# Substitutions in a minibinder against a *Tannerella forsythia* regulator

The target was a helix-turn-helix transcriptional regulator from *Tannerella forsythia*.

Target sequence: MSTINERIKIIVDKFANGKNTELARLLSTSEANIRNYTGNVMPKFDFLSKIATSFDISPEWLLTGKGNMLREQTEQTESSSTQIDITPSQMLEEIKALSVKIGHLEAENKILREQVKNKRQYNPYPSVAESELKYR

Starting binder sequence: MSEEELYRRMWLLFRRLAGYDPRFYRNFWPIMYDFLDRIDESASPEETLRRLARYLRRLRRSQ

Modelled complex:
Amino acid sequence: MSTINERIKIIVDKFANGKNTELARLLSTSEANIRNYTGNVMPKFDFLSKIATSFDISPEWLLTGKGNMLREQTEQTESSSTQIDITPSQMLEEIKALSVKIGHLEAENKILREQVKNKRQYNPYPSVAESELKYR
Amino acid sequence: MSEEELYRRMWLLFRRLAGYDPRFYRNFWPIMYDFLDRIDESASPEETLRRLARYLRRLRRSQ
Repeated sequence: MSTINERIKIIVDKFANGKNTELARLLSTSEANIRNYTGNVMPKFDFLSKIATSFDISPEWLLTGKGNMLREQTEQTESSSTQIDITPSQMLEEIKALSVKIGHLEAENKILREQVKNKRQYNPYPSVAESELKYR
Repeated sequence: MSEEELYRRMWLLFRRLAGYDPRFYRNFWPIMYDFLDRIDESASPEETLRRLARYLRRLRRSQ
């Protein structure tokens, strides 16, 4: 039942000998940020990404508190790294192309496209989101 | 919902839809960071999760 802040404190203890200033140095951030994130301030996602990748922390443990702290114990695919040679931007472009293909499955696209265009220019409230979730 | 719960659910969703595929598991952080950077800050946590689920399902099917 640990909080995310308590789990970050465990990381400070394990990798920085309990010293917030040392972890701040390792992550190129301020000691005040570390103190806040080990206290009760919700860490920003870029900080979570940085701390997890720097020490190979399992996303499951860091974000849910379950499983092992270290990533190598939660999966065995890192030695097969050649399977993924697509960058995140390329994955997003591929999804955009696939969304176009799915669009001619039903008249659903026509409805969604009208709402998306109107929302973008005339509606300050995002209403398109729920329509997109029903793309099947 | 809180940001902590949002990020926890994003991980659980990623794990269920893409995480056991080696092509995506090792890229969780950069994929989520890039995805979040593209989402309008006015989007609700529920909307963010819906867009993520659709995104991940399409990635799974594109292989």

All structures and effects reported here were computed with a structural model and, though plausible, have not been verified by experiment.

## Aromatic residues on the binding face

The first design made Y33G in binder helix 2, removing a tyrosine that lay against target D46. The substitution was predicted to boost binding and became the baseline. The binder shifted, and G33 only grazed target F45. The bulky ring may have hindered a better fit nearby.

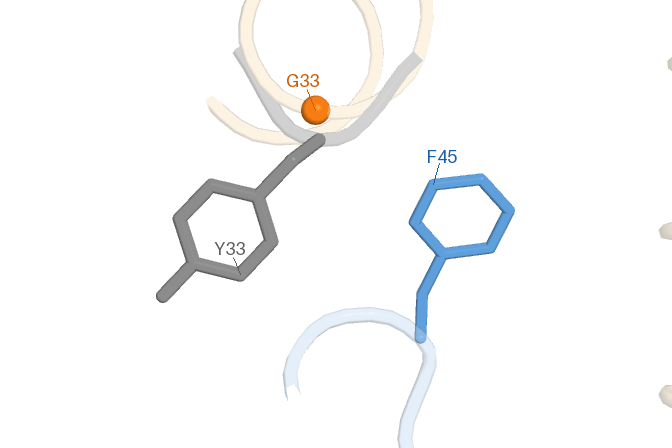
Y33G near target F45, with the old side chain in gray, the new residue in orange and the target in blue. These views use one predicted model apiece and draw its polar contacts as dashes; the text counts only contacts that most of the models share.

In helix 1, W11Y replaced a tryptophan that contacted target P59, E60 and L63 and hydrogen-bonded to that glutamate. Expected affinity was essentially unchanged, and the baseline stood. Y11 lost the hydrogen bond but kept the packing and reached target T64, suggesting that either ring could cover this patch.

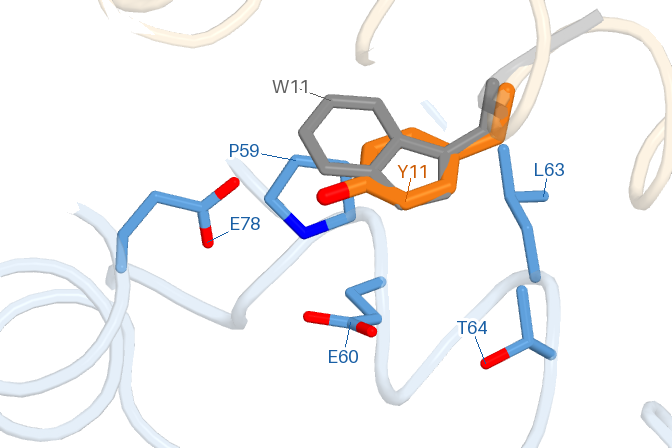
W11Y with target P59, E60, L63 and T64.

Y7F removed the hydroxyl from a helix 1 ring resting on target M42, F45 and L48. Predicted binding stayed level, so Y7 was retained. F7 met the same nonpolar residues, implying that the ring mattered more than its hydroxyl.

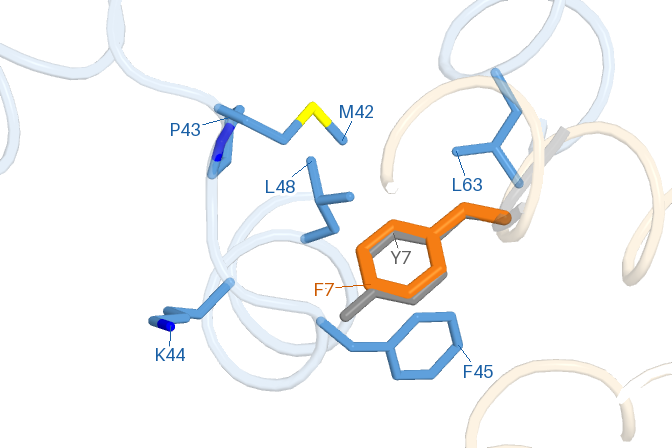
Y7F with target M42, F45 and L48.

## The charged residues of helix 1

E3K, E4Y and Y25F were combined. Binder E4 had contacted target I4 and M42 and formed a salt bridge with target R7, while E3 and Y25 had only brushed target M42 and R71, respectively. The design was expected to reduce affinity and was dropped. In a different pose, K3 met target F45, Y4 spread onto target F45 and L63, and F25 met target A52, T53, P59 and R71. This extra packing may not have repaid the lost salt bridge.

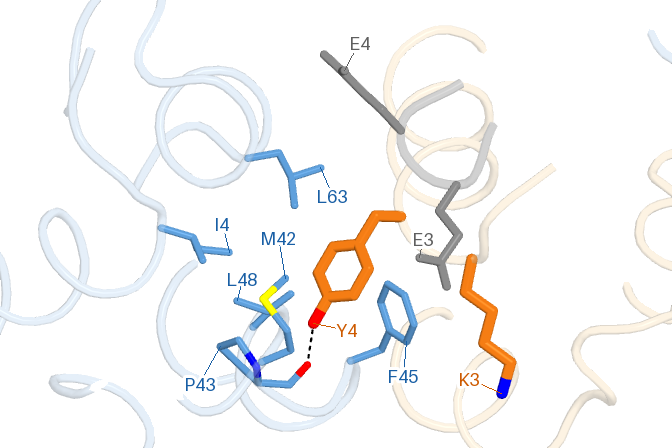
E4Y and E3K with target I4, M42, F45 and L63.

E4L, L12P and R15F replaced the binder's salt-bridge partners for target R7 and E60, along with a leucine that skimmed target T64. Together they were predicted to diminish binding sharply and were discarded. No reliable pose emerged. Lost charge pairing and a proline disrupting helix 1 were both plausible causes.

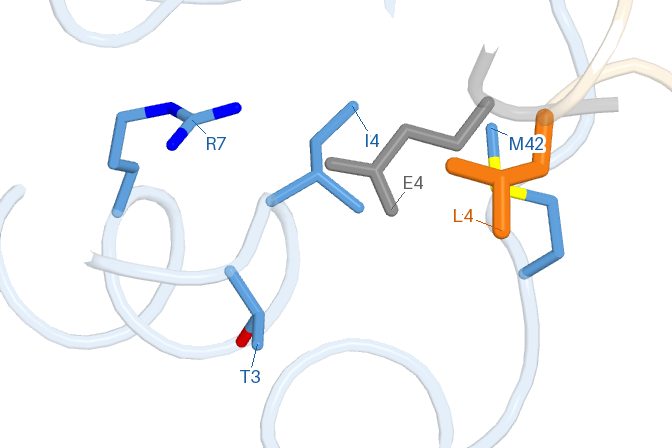
E4L, overlaid on the baseline pose, with target T3, I4, R7 and M42.

## Helix 2 and the central hydrophobic patch

P22R and F24M changed two residues early in helix 2, neither in sustained contact with the target. The pair was expected to enhance affinity and joined the baseline. Neither new residue engaged the target, and binder W11 lost its hydrogen bond to target E60 as the pose shifted. The contacts did not explain the gain.

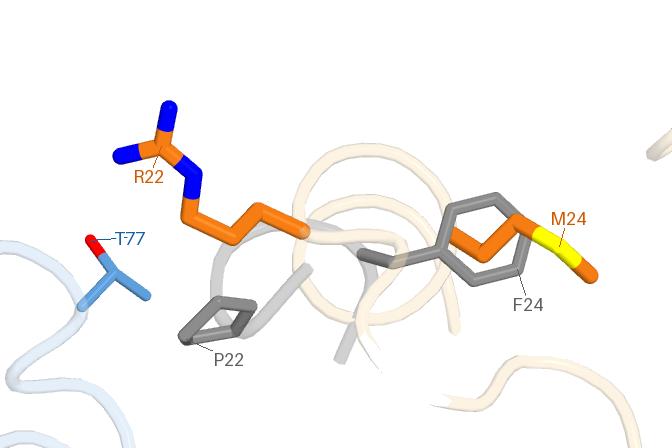
P22R and F24M with target T77.

W29Y altered a helix 2 tryptophan nestled among target F45, L48, S49, A52, T53, P59, L62 and L63. A large loss of affinity was predicted, and W29 stayed. Of those partners, Y29 kept only S49, A52 and P59. The smaller, more polar ring probably could not fill this largely hydrophobic site, and a new salt bridge between binder R22 and target E78 did not compensate.

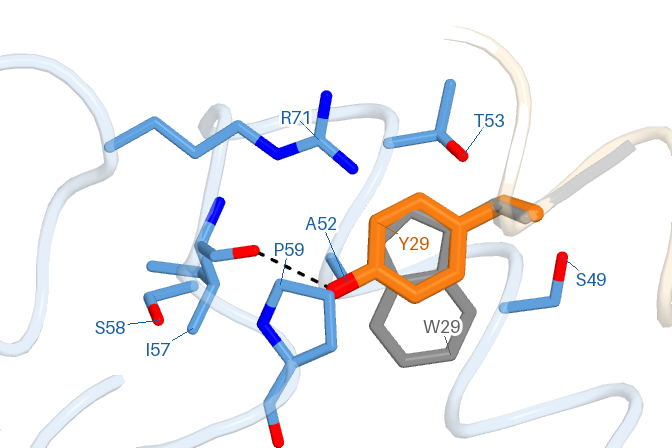
W29Y with target S49, A52, T53 and P59.

W11Y returned alongside R60K and S62A. Binder W11 lay against target P59, E60 and L63, whereas the two helix 3 residues had no lasting contacts. Predicted to boost binding, all three substitutions entered the baseline. Y11 again added target T64, while K60 and A62 remained unengaged. Because W11Y alone had been neutral on an earlier baseline, no single substitution could be credited.

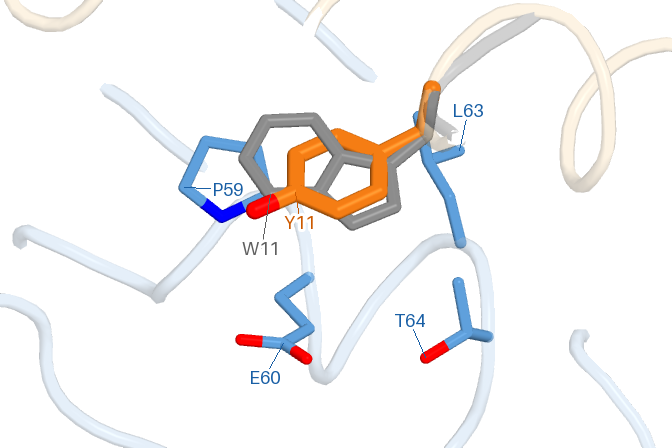
W11Y with target P59, E60, L63 and T64.

## The margins of the interface

L13T in helix 1 was combined with I39V and E41P in the loop after helix 2, all positions without persistent target contacts. Computed binding hardly moved, and none was adopted. The new residues also made no steady contacts, consistent with their small combined effect.

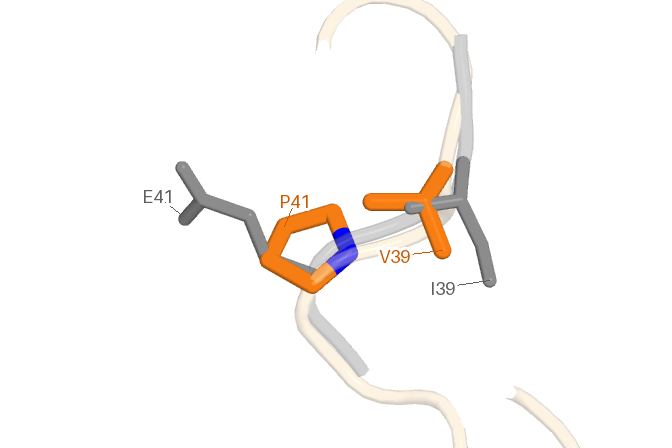
I39V and E41P, with no target residue near enough to show.

L36M exchanged a helix 2 leucine that leaned on target F45. With expected affinity about the same, the baseline was kept. M36 preserved that contact, as might suit a similarly sized nonpolar chain. New contacts from binder N27 and I31 to target M91 and I95, respectively, brought no evident benefit.

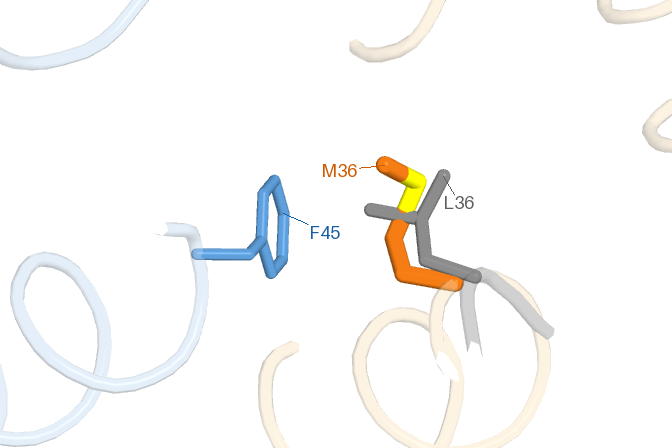
L36M beside target F45.

E3V, E4F and N27F made three polar positions hydrophobic. In this baseline, E3 rested on target M42 and N27 on target I95, while E4 paired with target R7 and hydrogen-bonded to the backbone of target I4. The design was expected to reduce affinity greatly and was set aside. It could not be placed confidently on the target. Phenylalanine's inability to make either polar bond of E4 may have contributed.

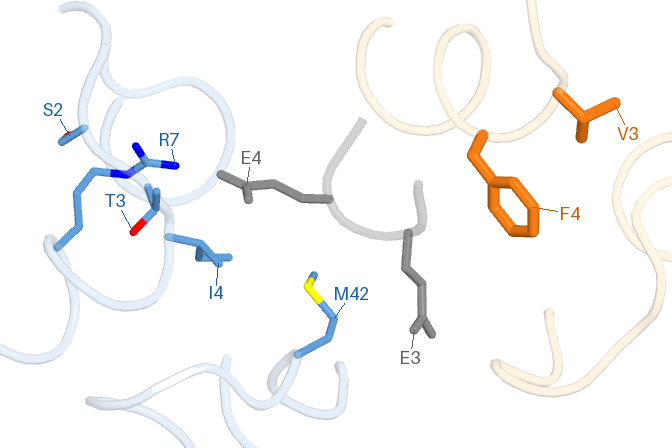
E4F and E3V, overlaid on the baseline pose, with target I4, R7 and M42.

R26G removed a helix 2 side chain that only just reached target R71. It was predicted to diminish binding severely and was not kept. G26 still grazed the same residue, but the binder took a different pose. Local contacts did not explain the loss; glycine may have loosened the helix here, although it had been favorable at position 33.

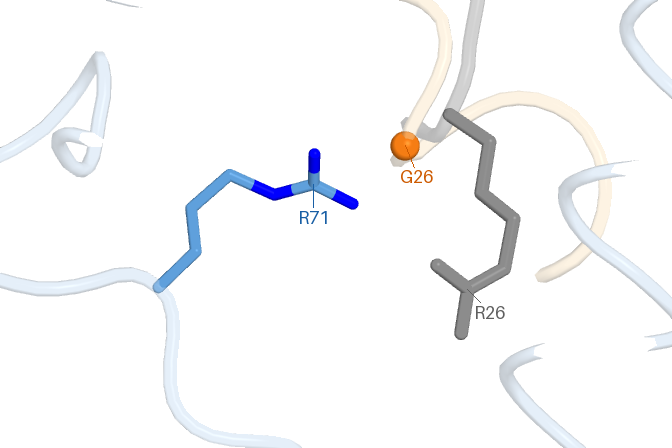
R26G near target R71.

D40H changed a loop aspartate with no regular target partner. Modelled affinity fell steeply, so D40 remained. H40 had no such partner either, leaving the result unexplained by contacts. The aspartate may have helped to shape the binder's own loop.

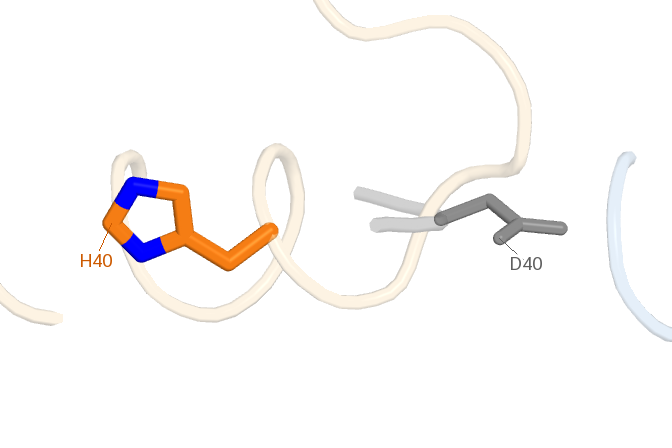
D40H, with no target residue close enough to draw.

## Contacts around target M42 and F45

E3W, L36Y and Y55F replaced binder residues touching target M42, touching target F45 and lacking steady contacts, respectively. The combination was predicted to diminish binding markedly and was dropped. No dependable pose was obtained. Larger rings at positions 3 and 36 might have crowded the interface, but neither was tested alone.

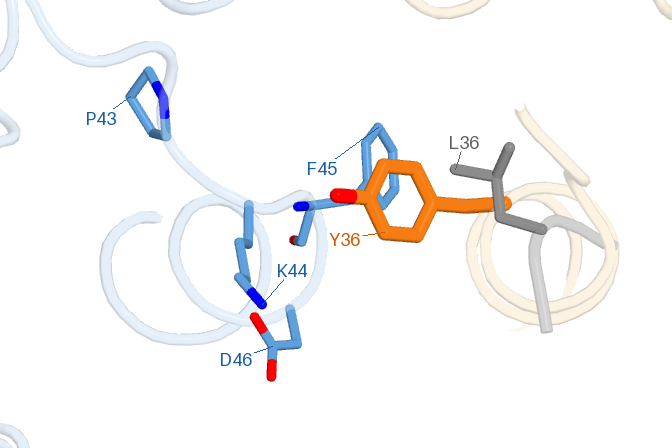
L36Y, overlaid on the baseline pose, with target P43, K44, F45 and D46.

E3L, E4W and Y7I recast the helix 1 cluster around target M42, including the glutamate bonded to target I4 and R7. Much lower affinity was expected, and the baseline held. L3 disengaged, I7 lost target M42, and binder R8 lost target T64. W4 added target L48 and L63 but made neither polar bond, again suggesting that nonpolar bulk was a poor exchange for the glutamate.

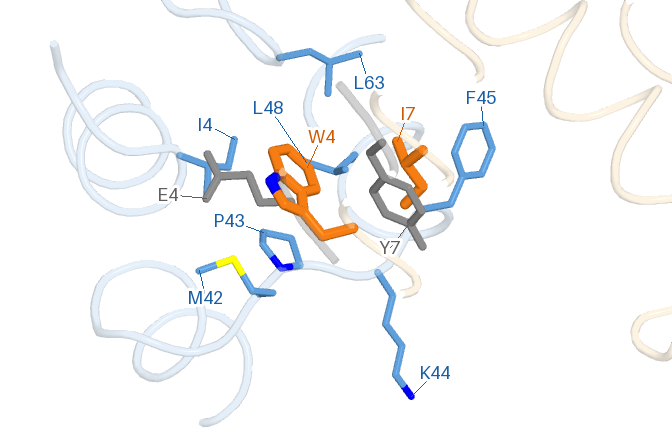
E4W and Y7I with target I4, M42, F45, L48 and L63.

E4I, F28Y and P30V altered that same glutamate, a ring lying on target P59 and L63, and a proline against target I95. This design was expected to reduce affinity substantially and was rejected. Binder I4 kept the packing without the polar bonds, Y28 kept its partners, and V30 scarcely reached target I95. Binder Y7 also lost target M42, and W29 lost target L63. Any of these losses could have contributed.

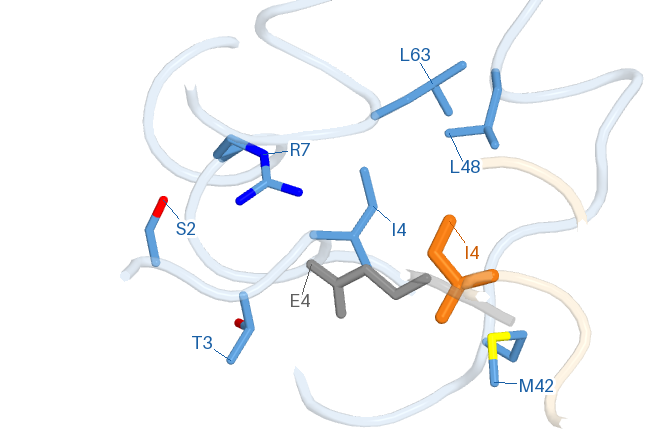
E4I with target I4, R7 and M42.

## Helix 2 and the preceding loop

Y20G and M32L changed a loop tyrosine without stable target contacts and a helix 2 methionine against target F45. The pair was predicted to diminish binding and was not carried forward. L32 still met target F45, so the contacts offered no clear cause. A more flexible loop or a poorer fit of branched leucine was possible.

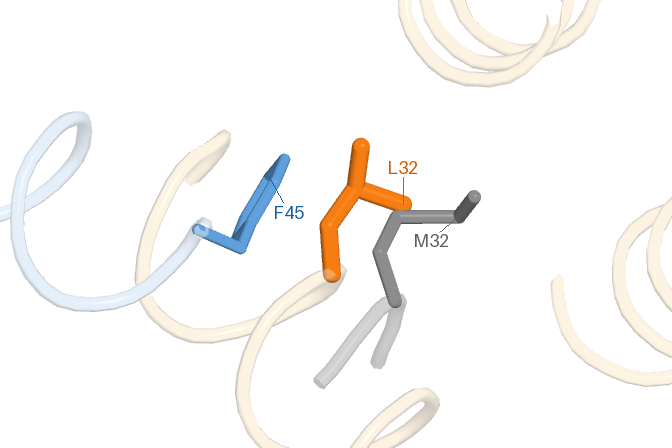
M32L beside target F45.

Y20R, R26Y and R54L involved only one faint contact, between binder R26 and target R71. Predicted binding was comparable, leaving the baseline in place. Y26 brushed target I84 and M91, while R20 and L54 stayed unengaged. Position 26 therefore seemed not to need arginine specifically, consistent with glycine having affected the helix.

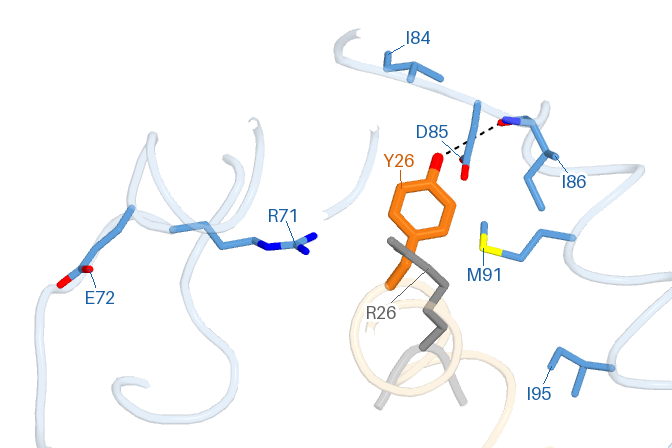
R26Y with target R71, I84 and M91.

## What the predictions favored

The best design carried W11Y, P22R, F24M, Y33G, R60K and S62A, which together were expected to enhance affinity greatly over the start.

Final binder sequence: MSEEELYRRMYLLFRRLAGYDRRMYRNFWPIMGDFLDRIDESASPEETLRRLARYLRRLKRAQ

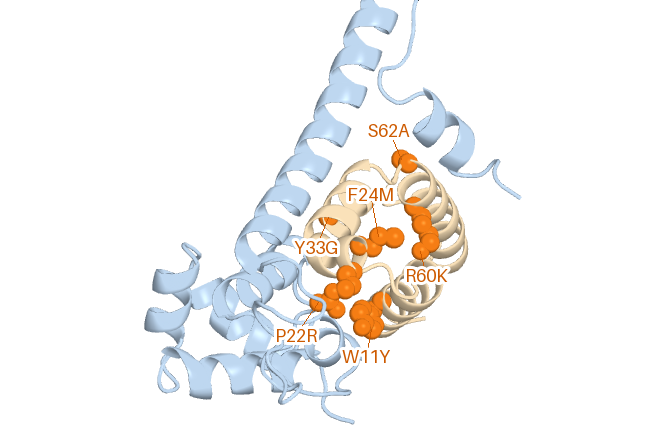
The final complex, with the target in pale blue, the binder in pale orange and side chains differing from the start as orange spheres.

The predictions favored a hydrophobic center flanked by charge pairs. Binder W29 spanned the target patch running from F45 to L63, and tyrosine could not replace it. Around it, position 7 accepted tyrosine or phenylalanine, position 11 tryptophan or tyrosine, and position 36 leucine or methionine, with F28 and M32 adding nonpolar packing. Binder E4 paired with target R7 and binder R15 with target E60. Farther out, binder N27 and P30 met target I95, and binder R51 met target E132.

The predictions disfavored every design that made E4 hydrophobic or aromatic, although each also carried other substitutions. Positions with little direct contact mattered too: glycine was preferred to tyrosine at binder position 33, whereas glycine at 26 and histidine at 40 were best avoided.